The target is an NmrA-like domain-containing protein.

Target sequence: MAILSPILLILGAGSNVGASVAKAFAEKGYKIALASRTIKKEDSNANEFHIACDLSDSLSVPDVFIKVKETLGIPSVVGLSINTASVYAAAQEAVKGFAELPAEASRTFTYTGNVLNTKIFPPLFNLGVGKAATAYTIEYLAASYPFRGFKFYYADQRKIDGSPLYVNIDGDAHGSFYIELAEIESQGHWHQTFVKDLGL

Starting nanobody, numbered sequentially along the chain: DVQLVESGGGLVQPGGSLRLSCAASGFTFSAVSMGWFRQAPGKEREFIGSIRRVRDSTFYAVSEKGRFTISRDNSKNTLYLQMNSLRPEDTAVYYCAAPRHIGHIPRVYWGQGTLVTVSS

Every structure and binding change described here is a computational prediction, not an experimental observation.

If R55K/H104Y were adopted in the binder, would the pair be worth keeping?

Result: Yes, predicted binding improves, and this variant becomes the template, the design on which further swaps are made. In CDR2, Lys55 keeps the salt bridge that arginine made with the target's Glu183 and also packs against it. In CDR3, Tyr104 preserves histidine's contact with target His191 and its backbone hydrogen bond to Thr193, while the larger ring reaches Thr118. Binder Phe59 also gains contact with target Ser176. Added packing may explain the gain, but neither swap can claim it alone.

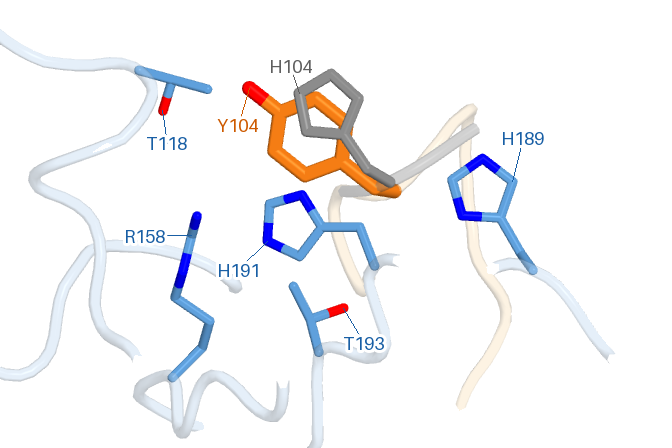
H104Y beside target Thr118, His191 and Thr193, with the old side chain in gray, the new one in orange and target residues in blue. Each close-up shows one of several predicted models, with close polar atoms joined by dashes; a bond that most other predictions lack is treated as absent in the text.

Does A97T weaken binding?

Result: Yes, it is predicted to, so the template keeps Ala97. This CDR3 alanine only grazes the target's Leu198, and the threonine variant cannot be placed on the target with confidence. There may be too little room for a branched side chain, though no contacts are available to confirm that.

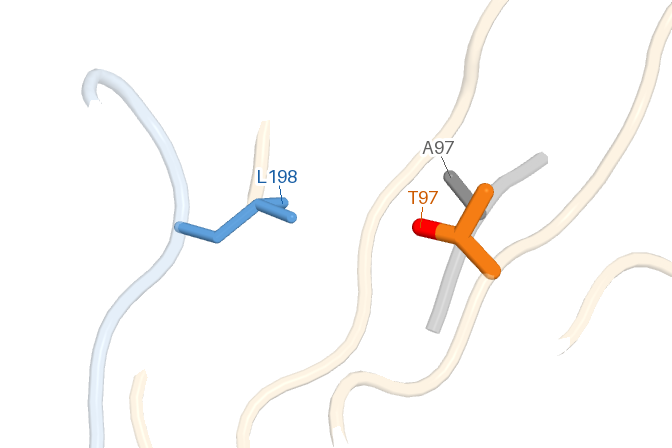
A97T near target Leu198.

As we decide what to keep, should the A31G/R53F/S57R variant bind worse than the template?

Result: No, it should bind better according to the model, and all three swaps carry forward. Binder Arg53 made a hydrogen bond to the backbone of target Leu200; Phe53 instead lays its ring against the hydrophobic Ile184 and Leu200. Binder Ser57 had no lasting partner, whereas Arg57 forms a salt bridge with target Glu183, at the price of approaching the similarly charged Lys28. Binder position 31 makes no steady contact either way. Both new interactions are plausible gains, and this step cannot separate them.

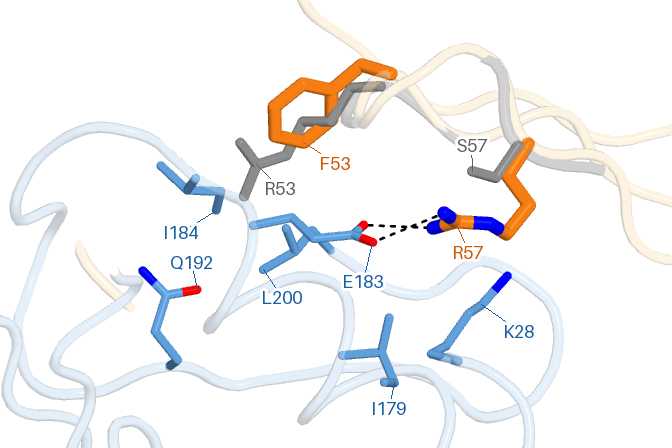
R53F and S57R with target Lys28, Glu183, Ile184 and Leu200.

Will the target be bound less tightly after F53N/R57G/Y104V?

Result: Yes, far less tightly in the prediction, and the template stands. No reliable complex emerges, so we must reason from what is removed: the Phe53 ring on target Ile184 and Leu200, the Arg57 salt bridge to target Glu183, and the Tyr104 ring on target His191. Smaller side chains probably cannot replace all of this, but which loss matters most is unknown.

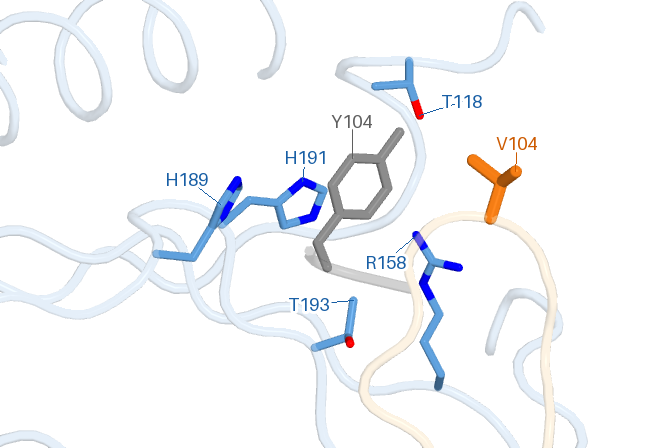
Y104V overlaid on the template's pose, near target Thr118, His191 and Thr193.

Does K55N/G103Y/P106H improve complementarity at the interface?

Result: No, computed binding worsens sharply, and the swaps are dropped. In the template, Lys55 pairs with target Glu183, Gly103 brushes target His189, and Pro106 nestles against target Arg158, Gly162 and Thr193. The variant has no dependable binding arrangement. Asparagine gives up a positive charge, and two bulky rings replacing glycine and proline could reshape CDR3 or crowd the surface.

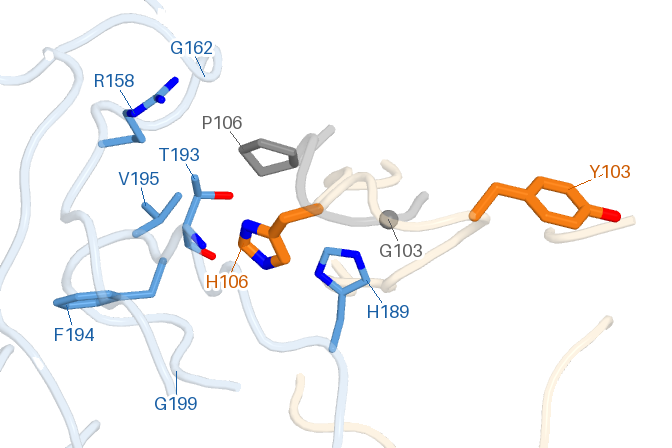
P106H and G103Y with target Arg158, Gly162, His189 and Thr193.

If we adopted G35N/S50N/G103Y, would it be worth keeping for binding?

Result: No, predicted binding declines steeply, so the template is unchanged. Three small binder residues lie close to the target here: Gly35 by Leu198, Gly103 by His189, and Ser50 hydrogen-bonded to the backbone of Asp197. Enlarging them may prevent a close approach, although the variant's placement is too uncertain to show it. G103Y appears in the previous step too, but is never tested alone.

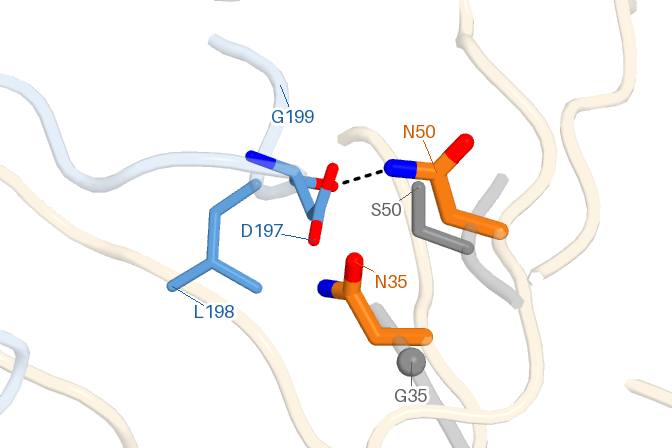
S50N and G35N beside target Asp197, Leu198 and Gly199.

Does S33E/V54N weaken binding?

Result: Yes, the model predicts a large loss, and neither swap is kept. Binder Ser33 lightly touches target Leu198 and Leu200, while binder Val54 rests on Glu180, Glu183 and Ile184. With no trustworthy structure for the variant, we can only infer the cause: glutamate brings a charge next to two leucines, and asparagine replaces a compact nonpolar surface with an amide that needs hydrogen-bond partners.

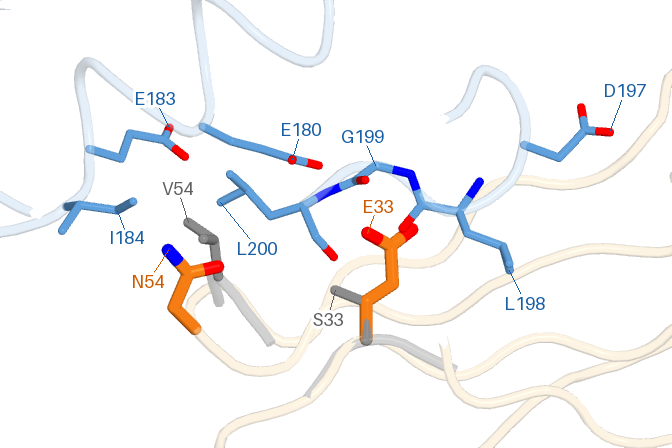
V54N and S33E overlaid on the template's pose, with target Glu180, Glu183, Ile184, Leu198 and Leu200.

Should we expect the R52V/R57K variant to bind worse than the template?

Result: Yes, much worse by the calculation, and we set it aside. Binder Arg52 does several jobs, forming a salt bridge with target Glu180, packing against Glu180 and Leu198, and hydrogen-bonding to the backbone of Asp197. Valine lacks both the reach and the charge, and the variant finds no convincing fit. Since Lys57 stays positive, losing Arg52 is the likelier cause, though this step does not isolate it.

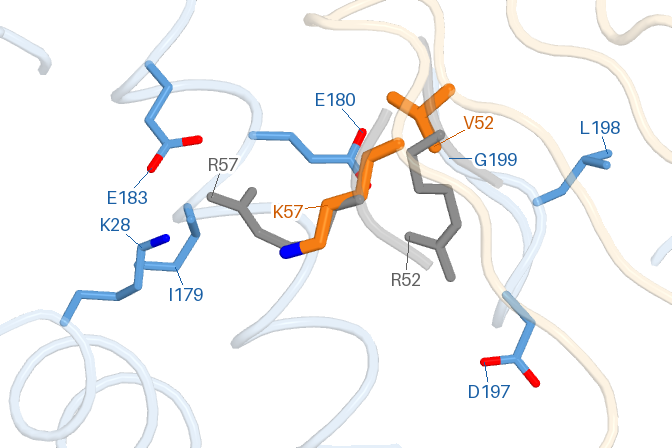
R52V and R57K with target Lys28, Glu180, Glu183, Asp197 and Leu198.

Will the target be held less tightly after R52N/Y104Q?

Result: Yes, it is predicted to be held far less tightly, and the template stays. The new contacts cannot be assigned reliably. Asparagine can make hydrogen bonds, but it is short and neutral, so it cannot reproduce Arg52's salt bridge to target Glu180. Glutamine also removes the aromatic ring that lay against target His191. Polarity alone seems a poor substitute for this pair.

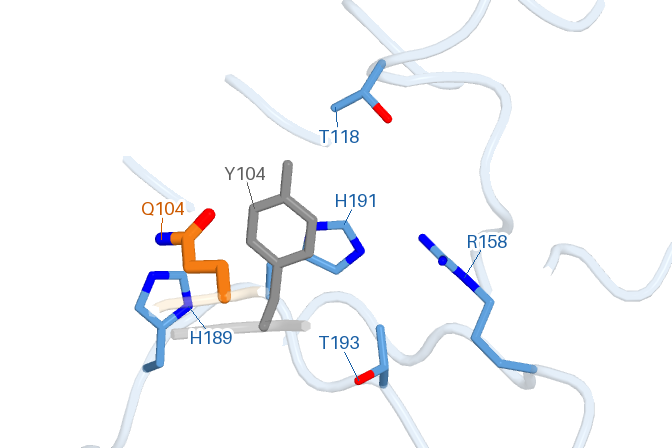
Y104Q overlaid on the template's pose, near target Thr118, His191 and Thr193.

Does P99L improve the fit to the target?

Result: Yes, modelled binding improves, and Leu99 joins the template. In CDR3, Pro99 packed only against target Leu198; leucine reaches Val195, Leu198 and Leu200. Nearby, binder Ser33 gains a hydrogen bond to the target backbone at Leu200, and binder Arg52 gains one at Leu198 along with contact to Gly199. Binder Val54 loses its contact with target Glu183. This single swap earns the credit, probably because leucine covers the hydrophobic patch more fully.

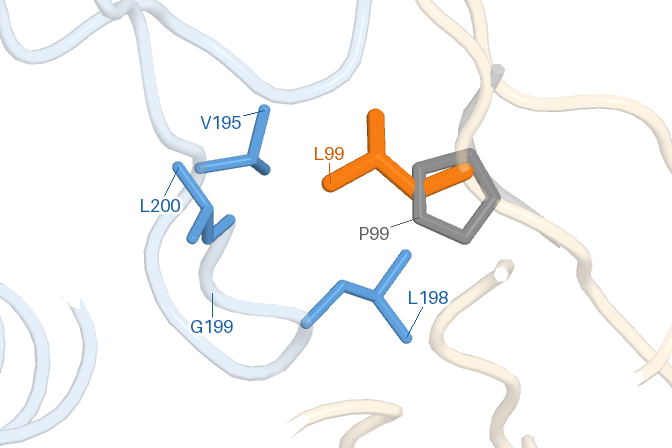
P99L with target Val195, Leu198, Gly199 and Leu200.

If M34V/R52S/F59M were adopted, would it be worth keeping?

Result: No, predicted binding declines, and the template is retained. Ser52 hydrogen-bonds to target Glu180 but gives up arginine's salt bridge, packing and bonds to the target backbone. Met59 touches target Asp197 where Phe59 touched Ser176, and binder position 34 only skims Leu198 in either form. Binder Val54 regains target Glu183, while binder Phe53 loses Ile184. The reduced network at position 52 is a plausible main cost.

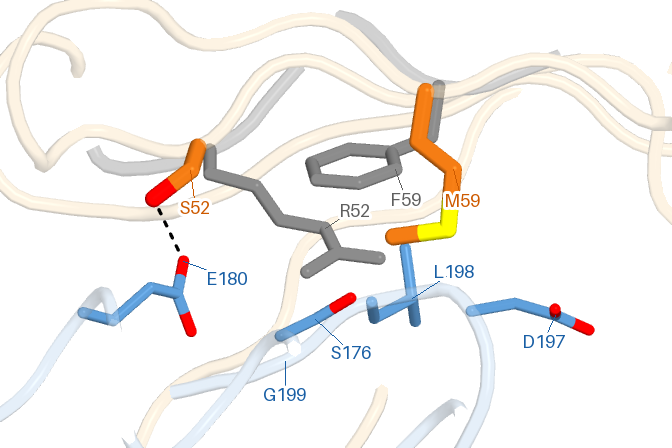
R52S and F59M with target Ser176, Glu180, Asp197 and Leu198.

Does G31A/F53R/Y104H weaken binding?

Result: No, computed binding looks about the same, and the template is left as it is. All three swaps restore starting residues. Ala31, like glycine, has no steady partner. Arg53 loses target Ile184 but still lies against Leu200 and hydrogen-bonds to its backbone. His104 matches tyrosine's contacts with target His191 and Thr193. Gly31, Phe53 and Tyr104 therefore seem dispensable in this template, even though they arrived in favorable steps.

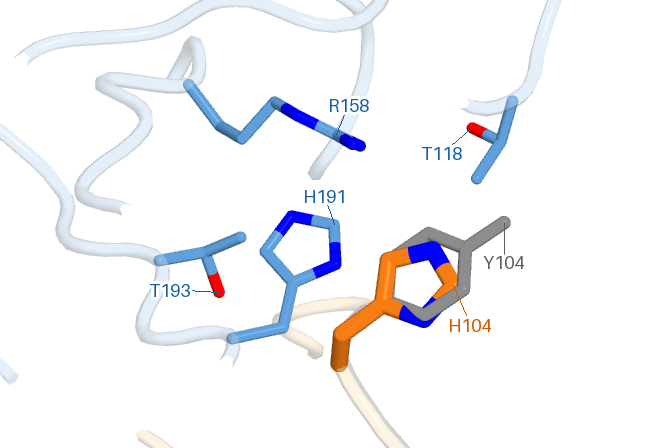
Y104H beside target Thr118, Arg158, His191 and Thr193.

In choosing which designs to keep, should we expect L99E to bind worse than the template?

Result: Yes, far worse in the model, so Leu99 stays. Leucine sits among target Val195, Leu198 and Leu200, and with glutamate no well-defined complex is found. Burying a carboxylate there would strip away its water without supplying a positive partner, which probably explains the loss.

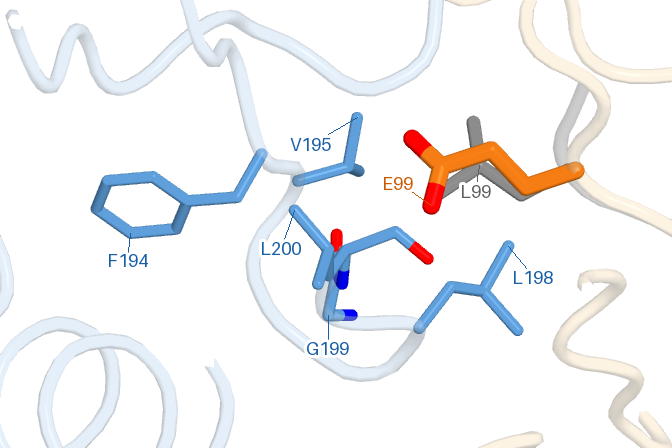
L99E overlaid on the template's pose, with target Val195, Leu198 and Leu200.

Will the target be bound less tightly after R52G/Y104H/I105E?

Result: Yes, predicted binding is much weaker, and the swaps are discarded. Binder Ile105 hardly reached target Thr193, whereas Glu105 gains a salt bridge to Arg158, and His104 preserves tyrosine's contacts. Gly52, however, reduces arginine's whole network to a faint touch on target Glu180. Binder Phe53 and Val54 also lose target Ile184 and Glu180 respectively, although binder Ser50 picks up Leu198. The new contacts apparently cannot make up for the losses in CDR2.

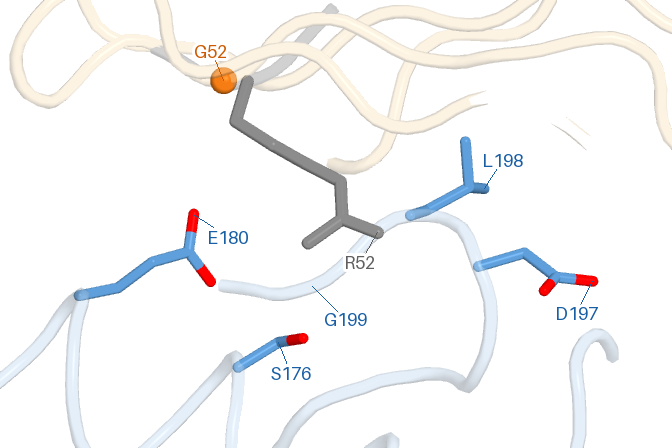
R52G with target Glu180, Asp197, Leu198 and Gly199.

Does L99D improve complementarity with the target?

Result: No, modelled binding worsens greatly, and the template keeps leucine. Aspartate, like glutamate, leaves the binder without a credible placement. Proline is tolerated, leucine is preferred and both acids fare badly, a pattern suggesting that target Val195, Leu198 and Leu200 call for a nonpolar partner.

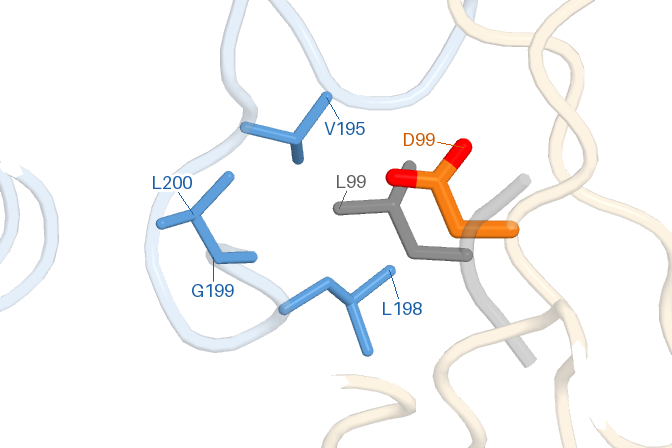
L99D beside target Val195, Leu198 and Leu200.

Would M34Y/R52I be worth keeping if we adopted it?

Result: No, computed binding falls a long way, and the template holds. The variant's position on the target is unresolved. Isoleucine offers packing surface but cannot make Arg52's salt bridge to target Glu180 or its hydrogen bonds to the backbone of Asp197 and Leu198. Binder Met34 scarcely meets target Leu198, but a bulky tyrosine there might disturb the nanobody's own packing.

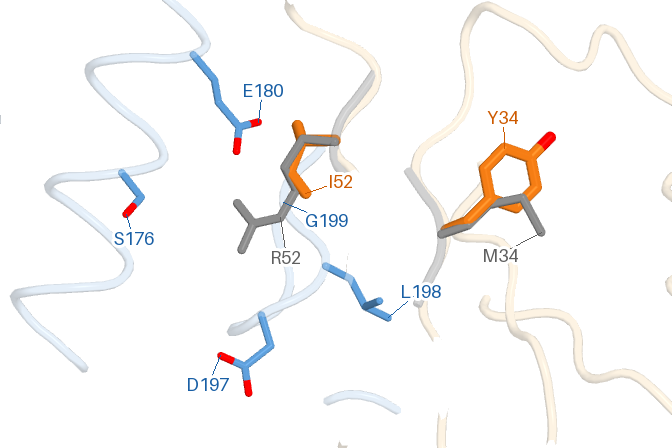
R52I and M34Y with target Glu180, Asp197 and Leu198.

Does T58K/Y104H weaken binding?

Result: No, predicted binding looks essentially unaffected, and the template remains. Neither threonine nor lysine at binder position 58 makes lasting contact with the target. His104 again rests against target His191 and keeps the hydrogen bond to Thr193, which comes from the binder's backbone. Either ring appears to serve.

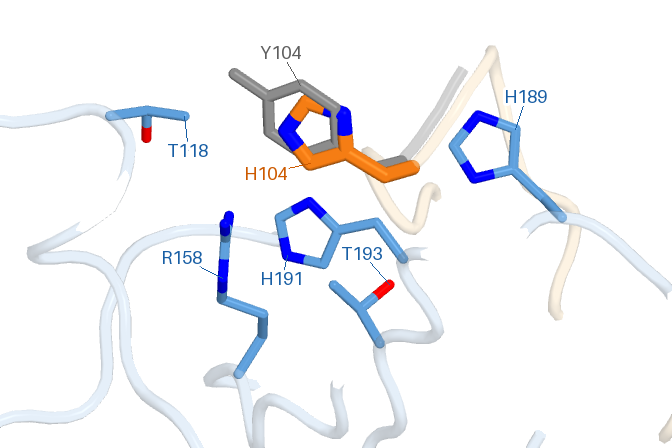
Y104H near target Thr118, His189, His191 and Thr193.

The best design overall carries A31G/R53F/R55K/S57R/P99L/H104Y. It is predicted to bind far better than the starting nanobody, with moderate confidence in the modelled interface.

Final sequence: DVQLVESGGGLVQPGGSLRLSCAASGFTFSGVSMGWFRQAPGKEREFIGSIRFVKDRTFYAVSEKGRFTISRDNSKNTLYLQMNSLRPEDTAVYYCAALRHIGYIPRVYWGQGTLVTVSS

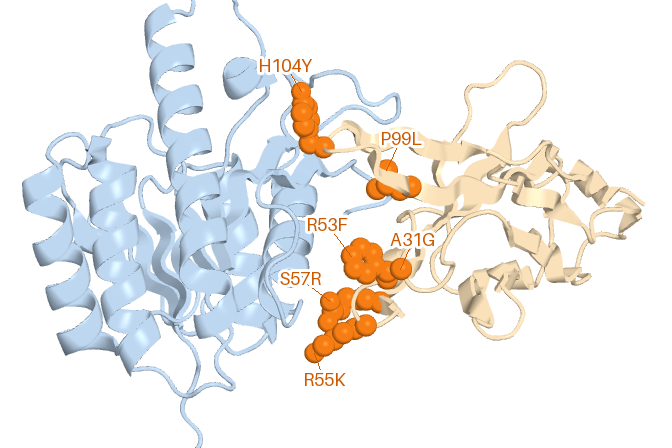
The whole final complex, with the target in pale blue, the binder in pale orange and side chains that differ from the start as orange spheres.

What does this target want from a binder? The predictions favor nonpolar cover for its Val195, Leu198 and Leu200, with leucine at binder position 99 the one improvement traced to a single swap. Binder Phe37, Val108 and Trp110 extend that cover over target Ile160, although they are never varied.

They also favor positive side chains facing the target's acidic helix. Binder Arg52 links target Glu180 to the backbone of Asp197 and Leu198, and every variant replacing it fares worse, albeit always alongside other swaps. Binder Lys55 and Arg57 face target Glu183. There is more latitude at binder position 53, where phenylalanine or arginine can meet target Leu200, and at 104, where tyrosine or histidine can meet target His191.

The predictions argue against acids at binder position 99 and shorter, neutral residues at 52. More tentatively, because those swaps come in groups, they favor retaining binder Val54 and Pro106 and avoiding extra bulk at positions 33, 35, 50 and 103. At binder position 97, even the modest move from alanine to threonine lowers predicted binding.